# Designing a minibinder against a Streptomyces HTH-type transcriptional regulator

This site on an HTH-type transcriptional regulator from Streptomyces poses a problem of mixed chemistry. Leucines lie among hydroxyl groups, histidines and arginines, so a binder must cover nonpolar surface while compensating polar groups for the water they lose.

Target sequence: MRTGSGALTASERRIVEPAAAGRTNTEIAGLLHLARRTVETHLTSAYRKLGIRGRAELPAALERPRSPALT

Starting binder, 92 residues: SSALEKAFERFVDALRRRYGEEAERIAREKLAEKKAARKKKKGKELDDDDLEEVLLDAGLDVIDELAERIGADPEEAFEILIAFNIFVKERQ

Co-folded model of the target and the binder:
């Protein structure tokens, strides 16, 4: 089973990348013309798929072609 | 409502021109699914604010389905989606 950014849908990746670069949810919603809630739900789904707890871990999680398994 | 419908038809037309008739079917399928789910959750007819949110959410699902079912390049598809989202939010 592959973990890491390869498990994300295209929508999740599109939202996660600016989040990893430090954009706020409000900024991402503005960039993509989405509701902020939609950005929040996609980030939450991405955190679960990446095996991380939150935004602070996003840059490291995305830089690896294959995230270390948490098991 | 008429402006939102027009925005969606432009989105579908752009997808059909770039990716063919299967992309059109995917877009209409996802919109129908999202409208039905939102109407069921709300328990009554959708107003224009509901429909705006449905259209924006459906657009994301369409991108994911295009990438998964027909191999569309997500970056290309997102350019079309952003134009659609702008029209939806500036419908006035």
């Amino acid at each position: 089973m592959r973990t890491g950014s390869g498990a994300l849908t295209a929508s999740e990746r599109r939202i996660v990348e600016p989040a990893a670069a430090g954009r706020t949810n409000t900024e991402i919603a503005g960039l993509l013309h989405l509701a902020r809630r939609t950005v929040e739900t996609h980030l939450t789904s991405a955190y679960r798929k990446l095996g991380i707890r939150g935004r602070a871990e996003l840059p490291a999680a995305l830089e690896r072609p294959r995230s270390p398994a948490l098991t | 409502s008429s402006a939102l419908e027009k925005a969606f038809e432009r989105f579908v037309d752009a997808l059909r021109r770039r990716y063919g008739e299967e992309a059109e079917r995917i877009a209409r399928e996802k919109l129908a699914e999202k409208k039905a789910a939102r109407k069921k959750k709300k328990g009554k007819e959708l107003d224009d604010d509901d429909l705006e949110e449905v259209l924006l959410d459906a657009g994301l699902d369409v991108i994911d389905e295009l990438a998964e079912r027909i191999g569309a390049d997500p970056e290309e598809a997102f350019e079309i989606l952003i134009a659609f989202n702008i029209f939806v939010k500036e419908r006035q």

All structures and outcomes here are computational predictions, untested by experiment.

At the start, binder helix 3 presents Asp57 to target Thr38, Leu60 to target Ser11 and Leu34, and Asp64 to target Thr9, Ala10 and Ser11. Binder helix 4 lies against target Ala10, Ser11, Arg14, Leu32 and His33. Each round modifies the running best, and its substitutions carry forward only if the prediction improves.

## Round 1: L60V/I86A

Predicted outcome for L60V/I86A: loss of affinity. Binder Val60 keeps target Leu34 and reaches His42, but gives up leucine's packing and backbone hydrogen bond with target Ser11. Binder Ala86 still touches target His33, while binder Phe78 leaves target Ala10. Either smaller side chain may fill the interface less well.

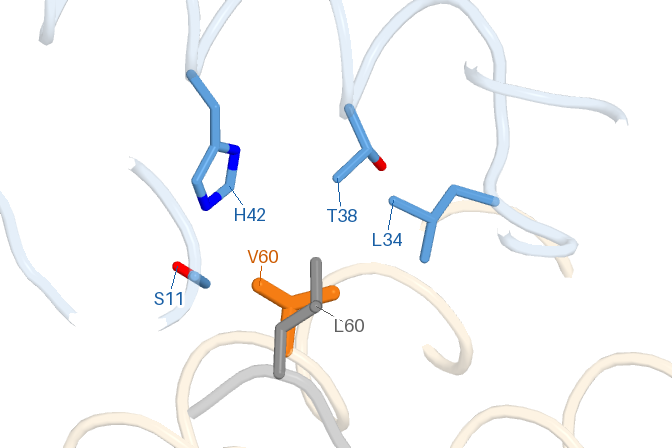
L60V beside target Ser11, Leu34, Thr38 and His42, with the old side chain gray, the new one orange and target residues blue. Dashes in these pictures mark polar contacts in a single prediction; the text goes by what most predictions agree on, which may be fewer bonds.

## Round 2: D57E/D64V/F78H/I86V

Consider D57E/D64V/F78H/I86V. Predicted affinity is greatly lowered, and the binder cannot be placed reliably. Binder Asp64 normally hydrogen-bonds to target Thr9 and Ser11 and to the backbone of Ala10 and Ser11. Valine's side chain cannot do this, a plausible cause among the four changes.

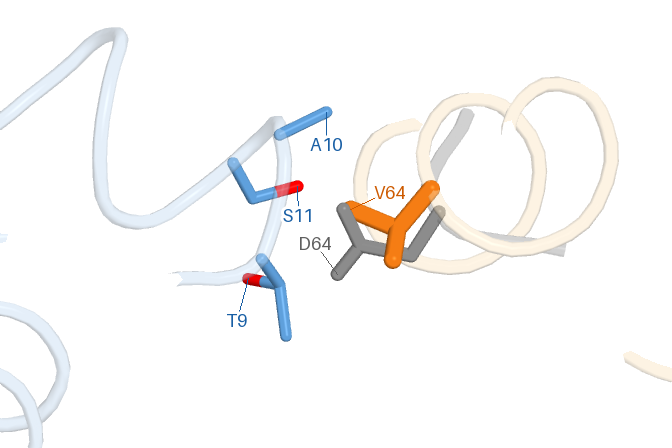
D64V laid onto the earlier pose, with target Thr9, Ala10 and Ser11.

## Round 3: L56N/D64Y/E68V/F78L

The L56N/D64Y/E68V/F78L variant is predicted to bind far less tightly than the running best, with no dependable binding mode. Binder Leu56 and Glu68 only graze the target, so suspicion falls on losing the Asp64 carboxylate or the Phe78 ring, which covers target Ala10, Ser11 and Arg14.

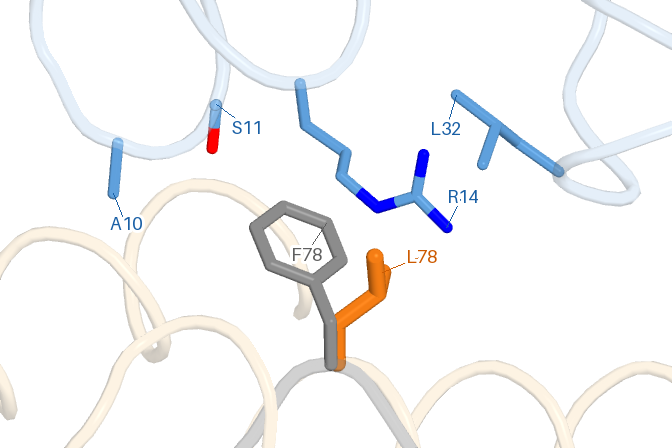
F78L laid onto the earlier pose, with target Ala10, Ser11, Arg14 and Leu32.

## Round 4: L56H/K89R

With L56H/K89R present, the binder's hold is expected to tighten. Where binder Leu56 only brushes target His33, His56 rests against target Leu34, Ala35 and Thr38 and hydrogen-bonds to the Ala35 backbone. A ring that both packs and hydrogen-bonds seems well suited to this loop, although its effect is not isolated.

Binder Arg89 lacks lysine's steady contact with target His33. Elsewhere, the binder gains packing against target Arg37 and His42, but loses hydrogen bonds to target Ser11 and Leu32 from its Leu60 and Asn85, respectively. Both substitutions carry forward.

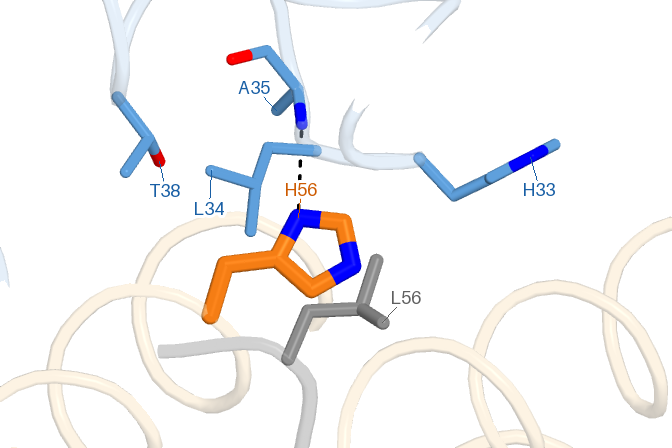
L56H with target His33, Leu34, Ala35 and Thr38.

## Round 5: E53M/D64A/L81R/R89V

Predicted outcome for E53M/D64A/L81R/R89V: a large loss of affinity. No convincing complex emerges. The binder gives up both Glu53, which forms a salt bridge with target Arg37, and the hydrogen-bonding Asp64. Either could contribute, as could the other changes.

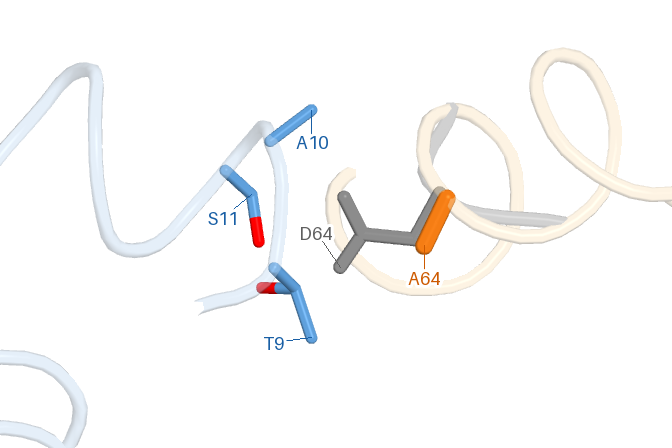
D64A laid onto the earlier pose, with target Thr9, Ala10 and Ser11.

## Round 6: L60I/E75Q

Consider L60I/E75Q. Computed affinity falls sharply. Binder Ile60 retains target Leu34 and His42 but, like valine, loses Ser11, suggesting that branching near the backbone fits poorly. Neutral Gln75 also forfeits the binder's salt bridge to target Arg14, and the two effects cannot be separated.

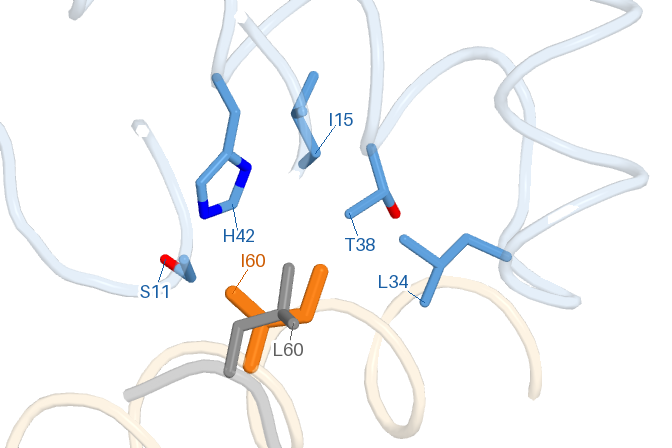
L60I with target Ser11, Ile15, Leu34, Thr38 and His42.

## Round 7: D57N/E68N/I82L/N85L

The D57N/E68N/I82L/N85L variant is predicted to bind more tightly than the running best. Binder Leu82 covers target Leu32 as well as His33, where isoleucine reaches only His33. Binder Leu85 keeps asparagine's packing against target His33 without its hydrogen bond to that residue's backbone, and binder Arg89 now joins it there.

Binder Asn57 preserves the hydrogen bond to target Thr38, while Asn68 makes no lasting contact. Better nonpolar coverage may explain the gain, but no single substitution can be credited. All four carry forward.

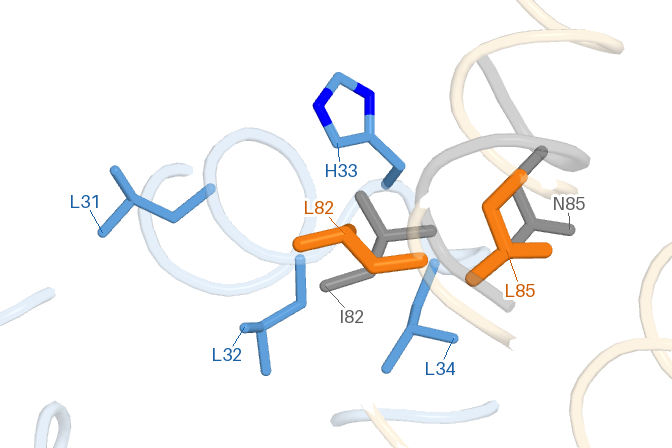
N85L and I82L with target Leu31, Leu32, His33 and Leu34.

## Round 8: I70P/L85N

With I70P/L85N present, the modelled hold loosens. Binder Asn85 regains its hydrogen bond to the target His33 backbone, while binder His56 slips off target Thr38. Binder position 70 has no steady target contact either way, but proline may disturb helix 3, so the loss cannot be assigned to Asn85 alone.

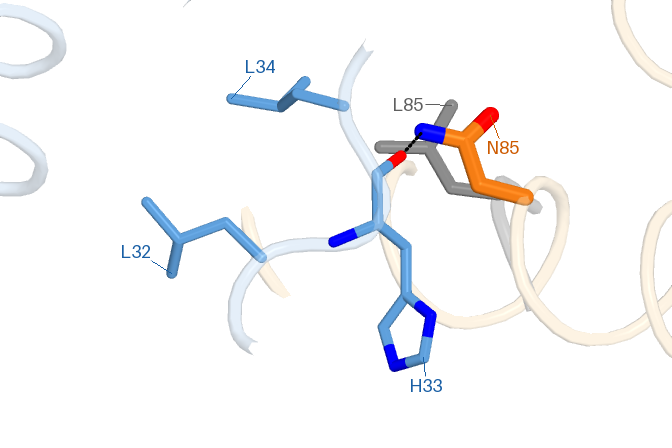
L85N with target Leu32, His33 and Leu34.

## Round 9: R25E/E79P

Predicted outcome for R25E/E79P: essentially no change in affinity. Binder Glu79 only skims target Arg14, and neither Arg25 nor the replacements engage the target steadily. Binder His56 and Leu85 lose their packing against target Thr38 and His33, respectively, at no evident cost. The running best stays.

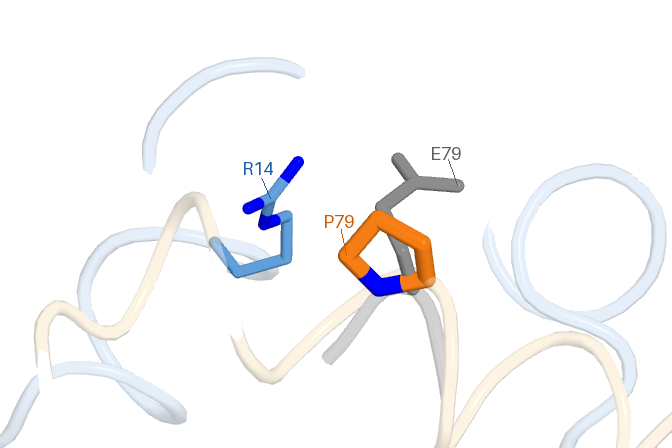
E79P with target Arg14.

## Round 10: N57T/I86R

Consider N57T/I86R. Predicted affinity is lowered. Binder Thr57 loses the hydrogen bond to target Thr38, probably because it is shorter than asparagine or aspartate. Binder Arg86 still meets target His33, but binder Leu82 no longer does, which may also matter.

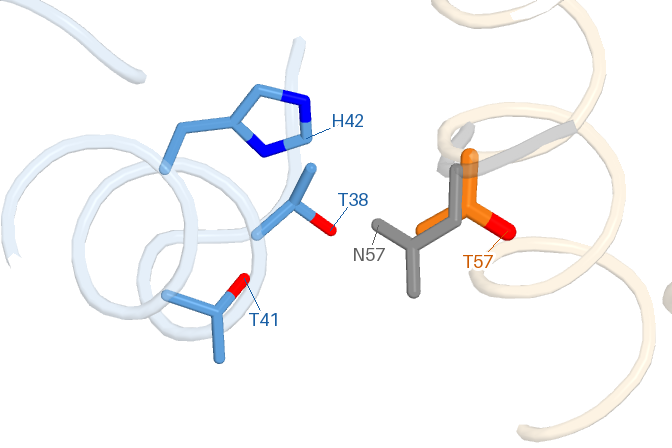
N57T with target Thr38, Thr41 and His42.

## Round 11: N57D/F78R/L85D/R89E

The N57D/F78R/L85D/R89E variant is predicted to bind far less tightly, and its placement is uncertain. Binder Arg78 would put positive charge beside target Arg14, where phenylalanine packs, and two acids replace binder side chains lying against target His33. Binder Asp57, present in earlier designs, is a less likely cause.

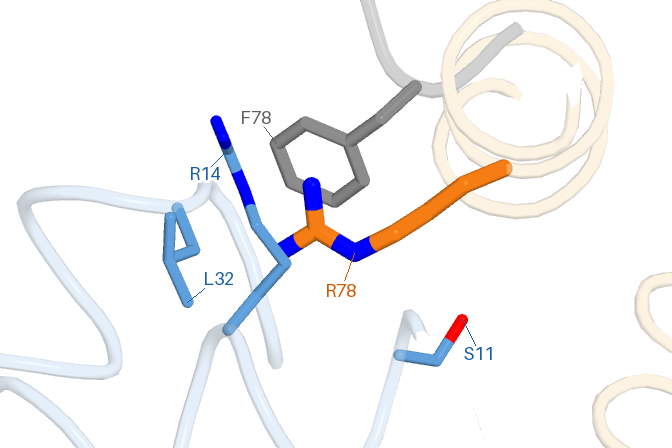
F78R with target Ser11, Arg14 and Leu32.

## Round 12: E75L/F78Y

With E75L/F78Y present, the hold is expected to loosen greatly. Binder Tyr78 keeps target Arg14 and Leu32 and adds a hydrogen bond to the Leu32 backbone, yet binder Leu82 loses target Leu32 and binder Arg89 loses target His33. The hydroxyl may disrupt neighbouring packing. Binder Leu75, like glutamate, hardly touches target Arg14, but removes a potentially helpful charge.

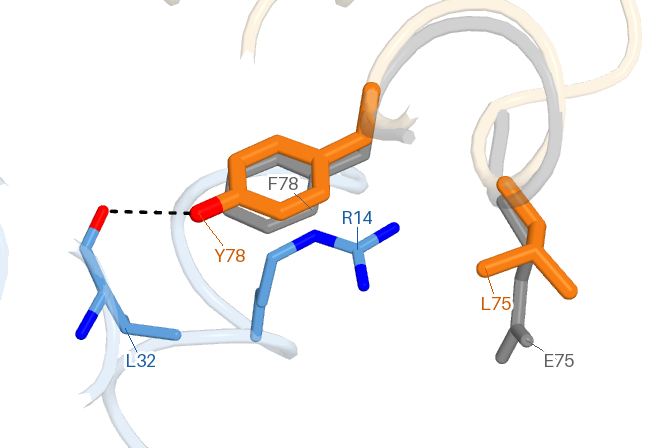
F78Y and E75L with target Arg14 and Leu32.

## Round 13: L60M/I86E

Predicted outcome for L60M/I86E: a large loss of affinity. Binder Met60 keeps leucine's partners and adds target Ile15. Binder Glu86 stays against target His33, though binder Arg89 leaves it. These contacts do not explain a loss this large.

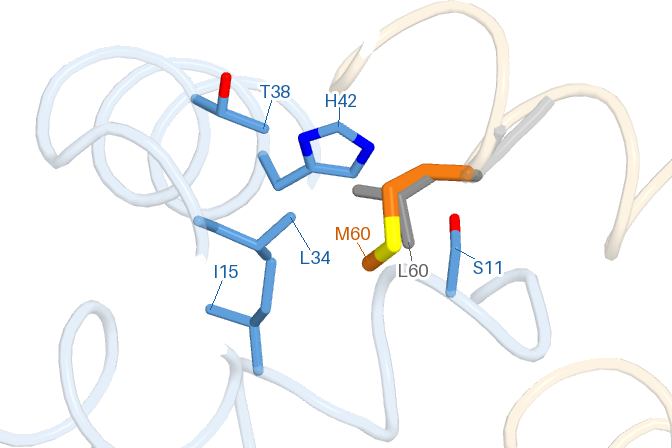
L60M with target Ser11, Ile15, Leu34, Thr38 and His42.

## Round 14: H56D/D64E/L82K/L85Q

Consider H56D/D64E/L82K/L85Q. Modelled affinity drops steeply. Binder Glu64 keeps aspartate's charge but none of its hydrogen bonds, touching only target Ala10, which suggests that length matters here. Binder Asp56 trades packing against target Ala35 for a hydrogen bond to target Thr38. Binder Lys82 and Gln85 retain their partners but make that patch more polar.

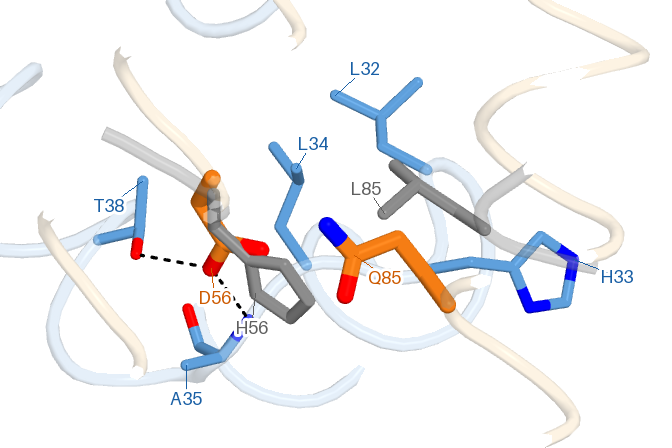
H56D and L85Q with target Leu32, His33, Leu34, Ala35 and Thr38.

## Round 15: L60M/D64N

The L60M/D64N variant is predicted to bind much less tightly, with no trustworthy pose. Binder Asp64 sits at the start of a target helix, where backbone NH groups generally favor a carboxylate over a neutral amide. However, binder Met60 also accompanies the large loss in round 13, so either substitution could be responsible.

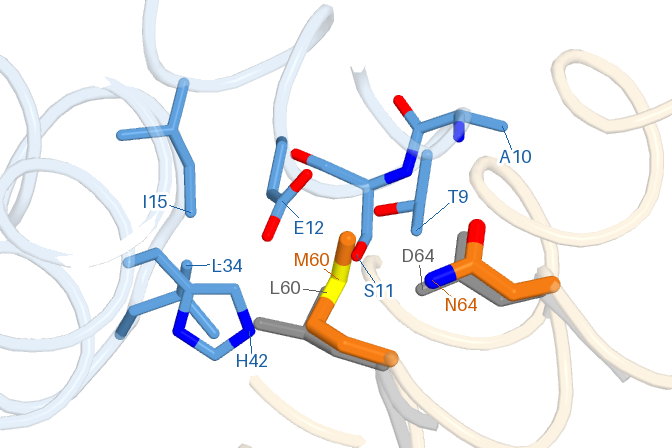
L60M and D64N laid onto the earlier pose, with target Thr9, Ala10, Ser11, Glu12, Ile15, Leu34 and His42.

## Round 16: L60I/L85V

With L60I/L85V present, the predicted hold loosens greatly, and the binder finds no well-defined position. Both replacements remain nonpolar but branch near the backbone. That shape suits helices less well than leucine and may fit poorly against target Ser11 and His33.

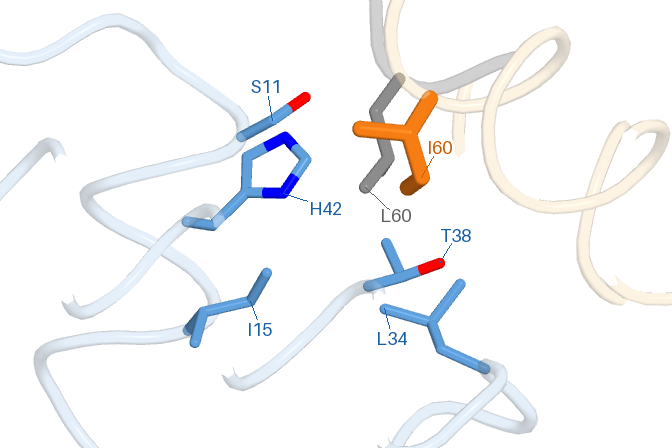
L60I with target Ser11, Ile15, Leu34, Thr38 and His42.

## Round 17: D64I/E75D/L82I/L85N

Predicted outcome for D64I/E75D/L82I/L85N: a large loss of affinity. The complex is too uncertain to read contacts from. Binder Ile82 and Asn85 occur in earlier designs, so the likelier cause is Ile64, whose side chain cannot hydrogen-bond to the target, although Asp75 may contribute.

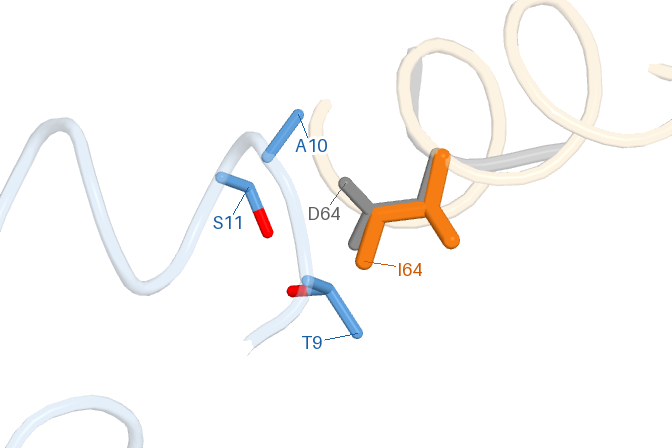
D64I laid onto the earlier pose, with target Thr9, Ala10 and Ser11.

## The final design

The overall best comes from round 7 and carries L56H/D57N/E68N/I82L/N85L/K89R. It is predicted to bind far better than the start, with a confidently modelled interface.

Final sequence: SSALEKAFERFVDALRRRYGEEAERIAREKLAEKKAARKKKKGKELDDDDLEEVLHNAGLDVIDELANRIGADPEEAFEILLAFLIFVRERQ

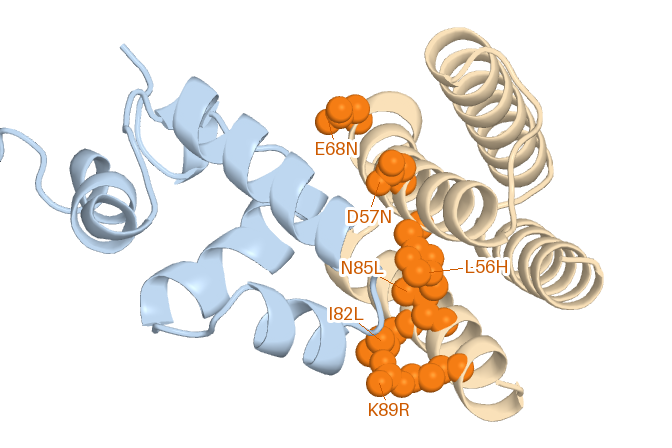
The final complex, with the target pale blue, the binder pale orange and side chains that differ from the start as orange spheres.

## What this target wants from a binder

Every round combines substitutions, so preferences at single positions are inferences. On binder helix 3, the predictions favor Asp64, a short carboxylate that hydrogen-bonds to target Thr9, Ala10 and Ser11. Every variant replacing it fares far worse. They also favor binder Leu60 between target Ser11, Leu34 and His42, binder His56 against the target loop at Ala35, and asparagine or aspartate at binder position 57 to reach target Thr38.

On binder helix 4, they favor nonpolar coverage: Phe78 against target Arg14 and Leu32, and Leu82, Leu85 and Ile86 around target His33.

The predictions argue against valine, isoleucine or methionine at binder position 60, new charges in the nonpolar patch of helix 4, and removing binder Glu75 near target Arg14. An extra contact or hydrogen bond does not by itself signal better predicted binding.